Side-chain replacements in a nanobody against acyl carrier protein

The target is an acyl carrier protein from Bacteroidota.

Target sequence: MNEEKLIEIVIEILKNAKKQIPANISMNMDLRNDLGLDSFNLAEMTVRIEDITGIDVFEAGVISTLQDAINRLK

Starting nanobody, numbered sequentially rather than by an antibody scheme: QVQLVESGGGSVQAGGSLRLSCAASGNTISTYAVGWFRQAPGKEREGVAALRPSDGRTYYADSVKGRFTVSLDNAKNTVYLQMNSLKPEDTALYYCAAMGAFQPSGALNPIFYDYWGQGTQVTVSA

Folding the sequences together gives this model.
Amino acid sequence: MNEEKLIEIVIEILKNAKKQIPANISMNMDLRNDLGLDSFNLAEMTVRIEDITGIDVFEAGVISTLQDAINRLK
Amino acid sequence: QVQLVESGGGSVQAGGSLRLSCAASGNTISTYAVGWFRQAPGKEREGVAALRPSDGRTYYADSVKGRFTVSLDNAKNTVYLQMNSLKPEDTALYYCAAMGAFQPSGALNPIFYDYWGQGTQVTVSA
Repeated sequence: MNEEKLIEIVIEILKNAKKQIPANISMNMDLRNDLGLDSFNLAEMTVRIEDITGIDVFEAGVISTLQDAINRLK
Repeated sequence: QVQLVESGGGSVQAGGSLRLSCAASGNTISTYAVGWFRQAPGKEREGVAALRPSDGRTYYADSVKGRFTVSLDNAKNTVYLQMNSLKPEDTALYYCAAMGAFQPSGALNPIFYDYWGQGTQVTVSA
């Protein structure tokens, strides 16, 4: 999983939730405060990432940004 | 949507006890997972304890295990944090928070909590 795929997942989640999609998503954006992901959105993100990678990026520690999430997926 | 108000904070000497309350309004608190978090000056907010009312499962940070107990009073729509054997390092602003979509691996992770109270101060003197 790379940055582009992770951004695509976030965009699809926001679109399905009928939320605003930021014009330029950057990896330093905060998952809650910048991207607007609530607990239901984060649950979906967890499932989608785990389906592709086998990794639950939230299991090992606190993450806040897309960059934090991608760092867990090396 | 749920509104959360913490109370019960104050000053105590080390070894003392306090009970914090998290009163919920606008919705039934038992439909959420509820967590207690704390933030000391200059430190990041950290998870302390959490409760899943649907099955009564509890989660505790290692630093508070055996000293703190989280519980629920459904009739009062209130979650409690009983804090015993308090230490100066427990000094912090304590928040309660509610998570709509429970994630077990995130029970003590603030990113999963949708609703937050304003906090209540706990000060433990040596």

All structures and binding outcomes here are predictions, with no experimental measurements behind them.

The first candidate combines F112L and D114L in the nanobody's CDR3 loop. Phe112 rests against the target's Leu42 and Phe58, while Asp114 forms a salt bridge with target Arg32 and hydrogen bonds with the side chain and backbone of target Ser39. The pair is predicted to weaken binding, so the starting design remains the current lead. No reliable binding mode emerges. Leucine cannot reproduce the polar bonds of aspartate, a plausible cause, although losing the aromatic ring may also matter.

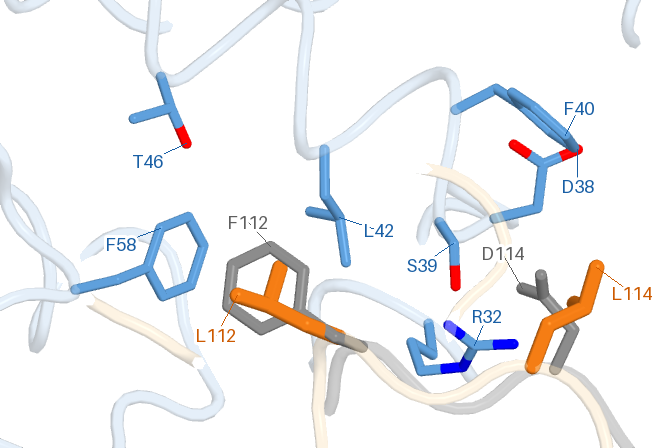
F112L and D114L, with old side chains in gray, new ones in orange, and target residues including Arg32, Ser39, Leu42 and Phe58 in blue. Dashes in these pictures mark polar contacts in a single prediction; a bond that most other predictions lack is treated as absent in the text.

The replacement D55S alters a CDR2 aspartate that has no steady contact with the target. This candidate scores below the current lead. Its placement on the target is uncertain, and the contacts do not explain the loss.

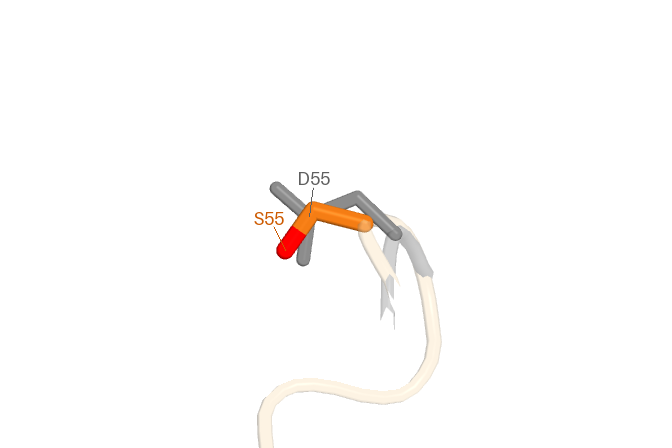
D55S, with no target residue near enough to be drawn.

G106A adds a methyl group to a CDR3 glycine that also lacks a steady target contact. Predicted binding is essentially unchanged, and the current lead keeps glycine. Ala106 finds no lasting partner, and the binder's Ser105 loses its contact with target Glu59, which suggests that this contact contributes little.

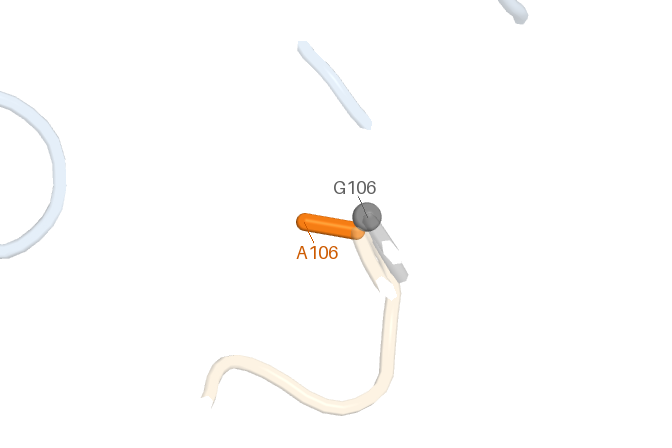
G106A, with no target residue within drawing distance.

The next candidate pairs I111S with D114G. The binder's Ile111 lies among target Leu31, Arg32, Leu42, Phe58 and Ser64 and makes a backbone hydrogen bond to Arg32, while Asp114 holds target Arg32 and Ser39. Together the replacements are predicted to destabilize the complex. No dependable arrangement is found, perhaps because a hydrophobic anchor and a charged one disappear at once.

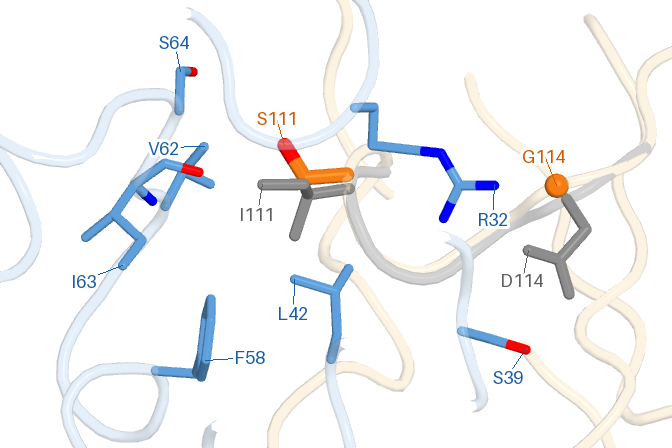
I111S and D114G laid onto the earlier design's pose, near target Arg32, Ser39, Leu42 and Phe58.

Y113F removes the hydroxyl from a binder tyrosine that only grazes target Arg32, and the accompanying D114N turns that arginine's salt-bridge partner into an amide. The candidate scores below the current lead, and its contacts cannot be assigned with confidence. Asparagine keeps roughly the shape of aspartate, so the lost charge is a reasonable suspect, but an effect of Y113F cannot be excluded.

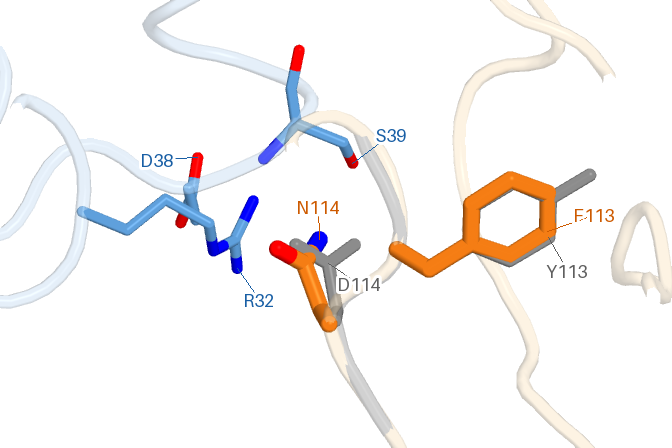
D114N and Y113F laid onto the earlier design's pose, beside target Arg32, Asp38 and Ser39.

A101N and D114Q change two binder residues that meet target Ser39. Ala101 bonds to it through the backbone and touches target Phe40, while Asp114 links it with target Arg32. The combination is predicted to diminish binding and yields no trustworthy geometry. Neutral glutamine cannot form the salt bridge, and asparagine may crowd position 101.

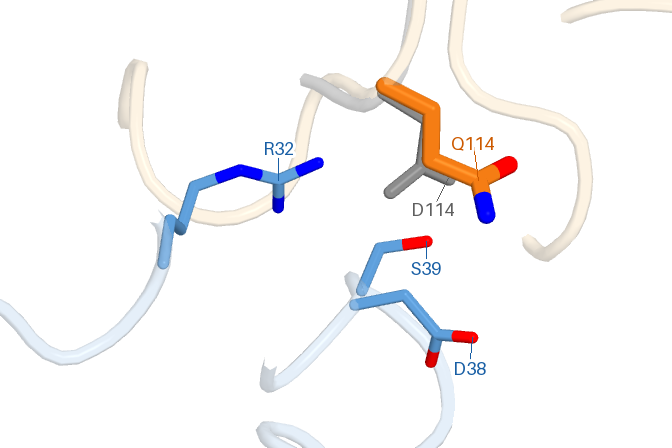
D114Q with target Arg32, Asp38 and Ser39.

Another candidate joins A101G to F112M. In the current lead, Ala101 sits against target Ser39 and Phe40, and Phe112 against target Leu42 and Phe58. These replacements are predicted to strengthen binding greatly, and both enter the current lead. Gly101 gives up alanine's packing but keeps the backbone bond, while Met112 retains the ring's partners and adds Ser39. The binder's Gln103 and Asn109 now reach Phe58, and its Ser105 leaves target Glu59. A smaller residue and a more flexible one may let the loop settle closer, though neither can be credited alone.

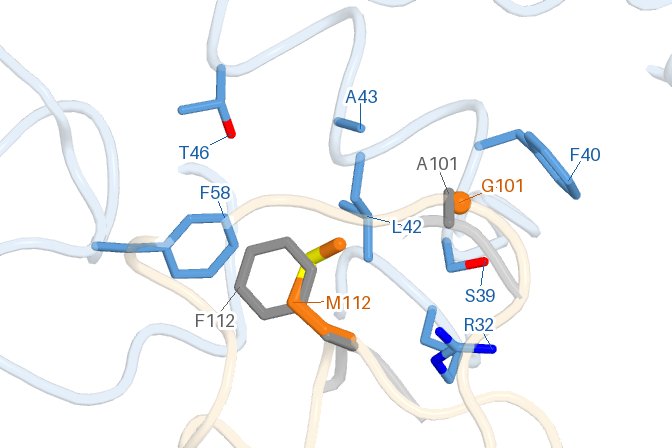
F112M and A101G among target residues including Ser39, Phe40, Leu42 and Phe58.

S105Q lengthens the binder side chain that hydrogen-bonds to target Asp56. It scores far below the current lead, with no well-defined complex. Since this is the only change, a likely reading is that serine's short hydroxyl suits the distance to Asp56 and the longer amide does not.

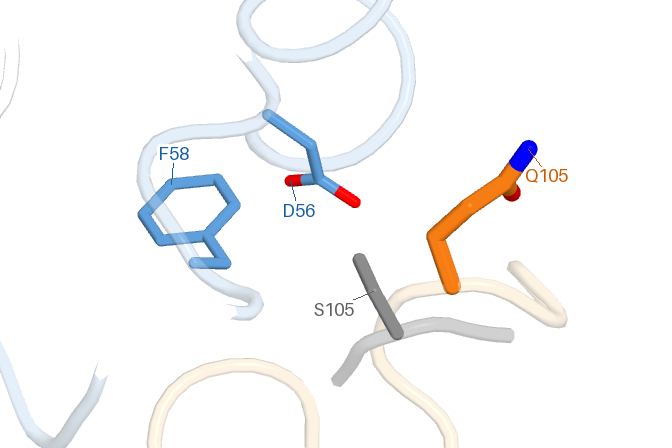
S105Q beside target Asp56 and Phe58.

S105R places a positive charge at the same position facing target Asp56, and comes with Y113M, at the tyrosine that brushes target Arg32. The pair is predicted to weaken binding. Yet Arg105 forms salt bridges with target Asp56 and Glu59, Met113 still brushes Arg32, and the binder's Ile111 gains contact with target Ile63. These contacts do not account for the loss. Possibly the salt bridges fail to repay the cost of desolvating and ordering arginine, or Tyr113 helps support the loop.

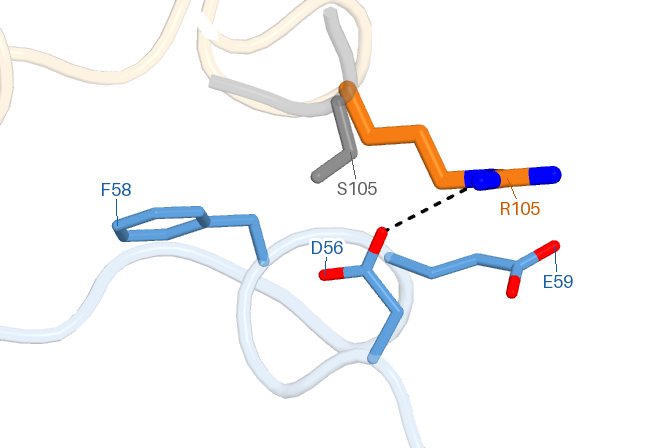
S105R with target Asp56, Phe58 and Glu59.

G101L puts a branched hydrophobic side chain on the binder glycine whose backbone bonds to target Ser39. A large destabilization of the complex is predicted. The nanobody has no clear placement, which suggests that there is little room against this target helix or that the loop needs glycine's backbone freedom.

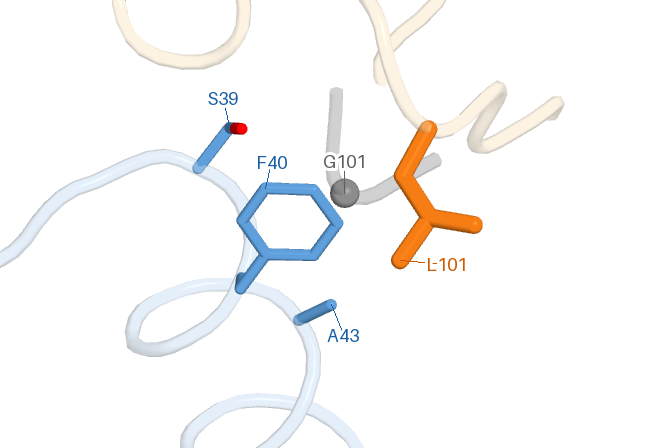
G101L next to target Ser39, Phe40 and Ala43.

G100D and G106E introduce acidic side chains into CDR3, where Gly100 makes a backbone hydrogen bond to target Ser39 and Gly106 now skims target Phe58. This candidate is predicted to diminish binding sharply, and its binding mode is unresolved. Asp100 might disrupt the close backbone approach, or Glu106 might be repelled by target Glu59.

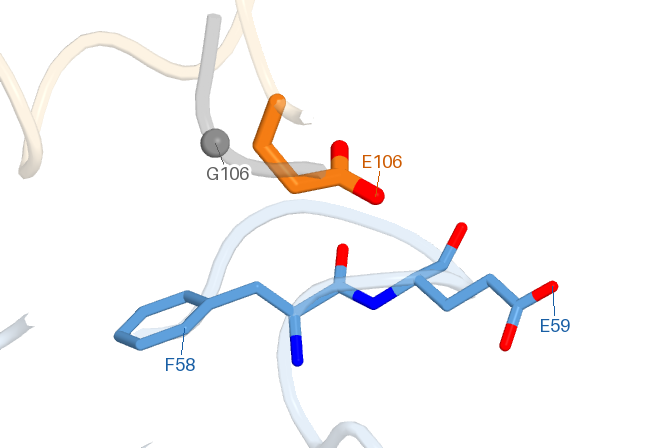
G106E near target Phe58 and Glu59.

I111V trims one carbon from the binder's Ile111, which in the current lead touches target Leu31, Phe58 and Ser64 and bonds through its backbone to target Arg32. The replacement is predicted to boost binding and is carried forward. Val111 keeps Leu31, Phe58 and the backbone bond, and exchanges Ser64 for target Leu42 and Ile63. The shorter side chain appears to sit better in this hydrophobic patch.

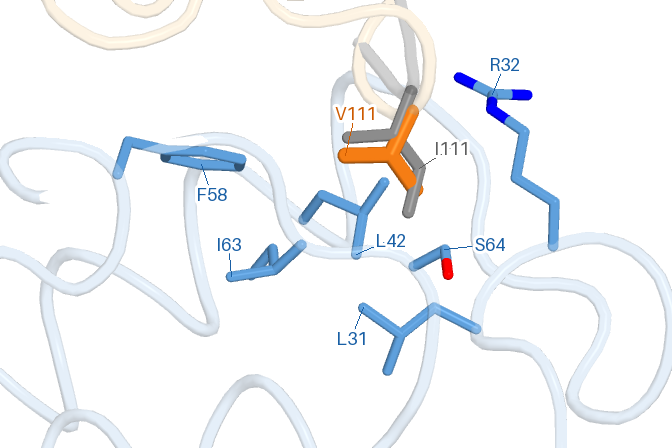
I111V among target Leu31, Arg32, Leu42, Phe58, Ile63 and Ser64.

M99Q is next combined with M112F. The binder's Met99 has only a glancing contact with target Ser39, whereas Met112 lies against target Ser39, Leu42 and Phe58 and, in this lead, makes a backbone bond to target Arg32. The result scores far below the current lead. Gln99 remains marginal, and Phe112 keeps only Leu42 and Phe58. The binder's Gln103 and Asn109 lose Phe58, and Val111 loses target Ile63. This partial reversal of earlier gains suggests that methionine at 112 helps seat the loop, although M99Q may share responsibility.

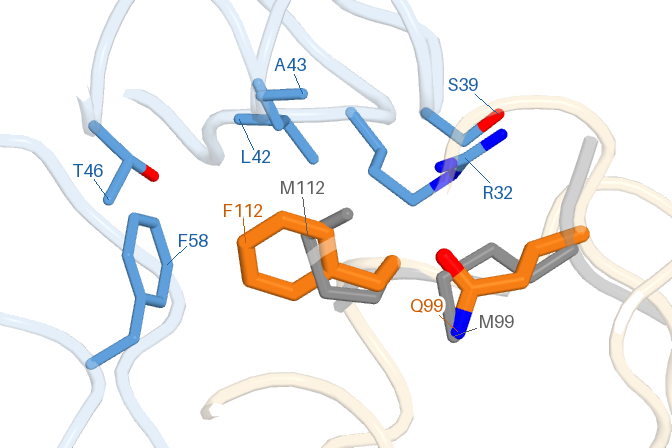
M112F and M99Q with target residues including Arg32, Ser39, Leu42 and Phe58.

Q103L and V111T shift polarity in opposite directions. The binder's Gln103 touches target Phe58, and Val111 occupies the patch formed by target Leu31, Leu42, Phe58 and Ile63. The pair is predicted to stabilize the complex, and this candidate becomes the current lead. Leu103 contacts target Thr46 as well as Phe58. Thr111 loses some hydrophobic contacts but rests against target Arg32 and Phe58, keeps the backbone bond to Arg32, and gains a hydrogen bond to the backbone of Ile63. The gain could come from leucine's wider packing, threonine's new bond, or both.

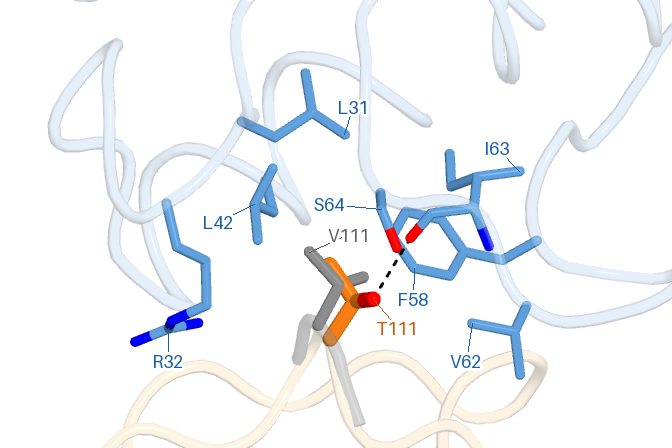
V111T with target residues including Leu31, Arg32, Phe58 and Ile63.

S105T and T111L alter two hydroxyl-bearing binder residues. Ser105 bonds to target Asp56, Thr111 bonds to target Arg32 and Ile63, and both touch target Phe58. Binding is predicted to weaken greatly, and no convincing docked structure results. Leucine has no hydroxyl to offer Ile63, and threonine's extra methyl may crowd position 105, but the effects cannot be separated.

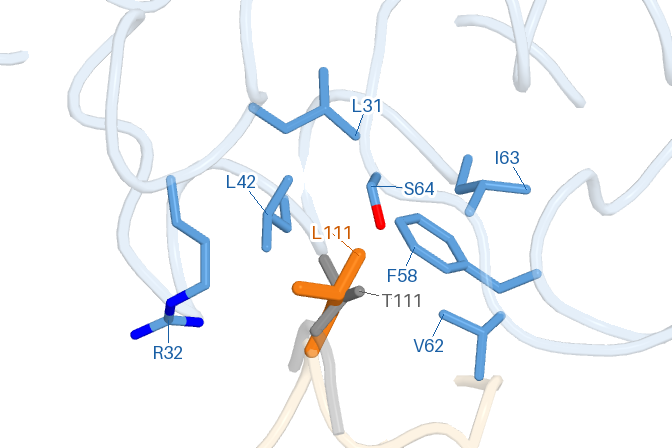
T111L with target residues including Arg32, Leu42, Phe58 and Ile63.

M99E and G100S change neighboring binder residues near target Ser39, which Met99 touches lightly and Gly100 engages through a backbone hydrogen bond. This candidate scores far below the current lead, and its interface is uncertain. As with G100D, a side chain at 100 may obstruct the backbone's approach, though the new charge at 99 could also be unfavorable.

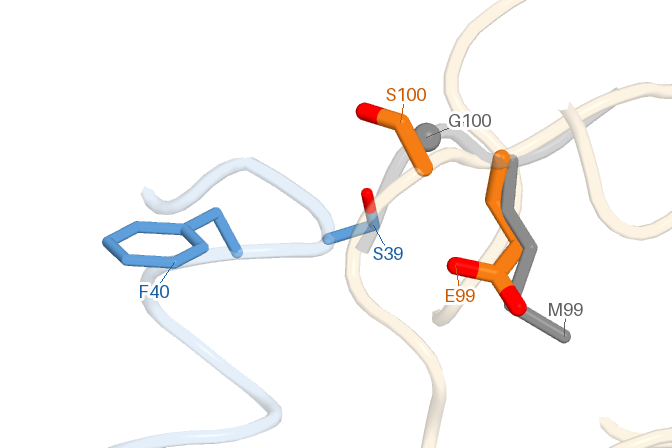
G100S and M99E beside target Ser39 and Phe40.

The best design overall carries A101G, Q103L, I111T (by way of valine) and F112M. It has a confidently modelled interface and is predicted to bind far more strongly than the starting nanobody.

Final sequence: QVQLVESGGGSVQAGGSLRLSCAASGNTISTYAVGWFRQAPGKEREGVAALRPSDGRTYYADSVKGRFTVSLDNAKNTVYLQMNSLKPEDTALYYCAAMGGFLPSGALNPTMYDYWGQGTQVTVSA

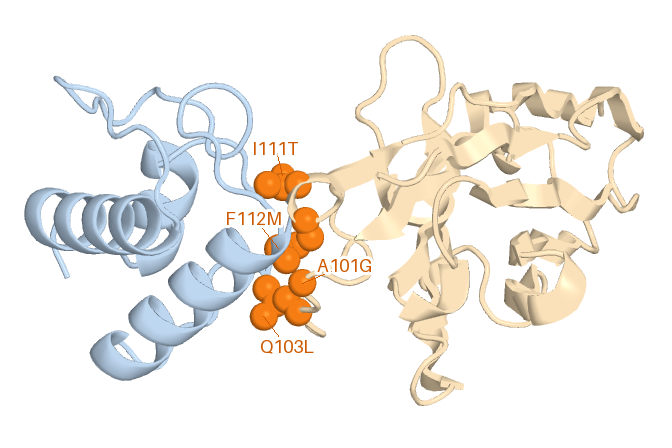
The whole final complex, with the target in pale blue, the binder in pale orange, and side chains that differ from the start as orange spheres.

Against this target, the predictions favor an interface carried by CDR3. Glycines at binder positions 100 and 101 bring the backbone to target Ser39, and the binder's Asp114 ties that serine to target Arg32. Around target Phe58, the favored binder residues are a hydrophobic Leu103, a flexible Met112 and a compact, beta-branched residue at 111, where threonine can also bond to the backbone of target Ile63. A short hydroxyl side chain at binder position 105 serves target Asp56, while the binder's Asn109 and Pro110, neither of them varied, cover target Val62.

The predictions disfavor bulk at binder position 101 and long side chains at 105, even one that adds salt bridges. They also argue against replacing Gly100 or Asp114, putting leucine at 111, or restoring the ring at 112, although each of these changes appears only alongside another replacement.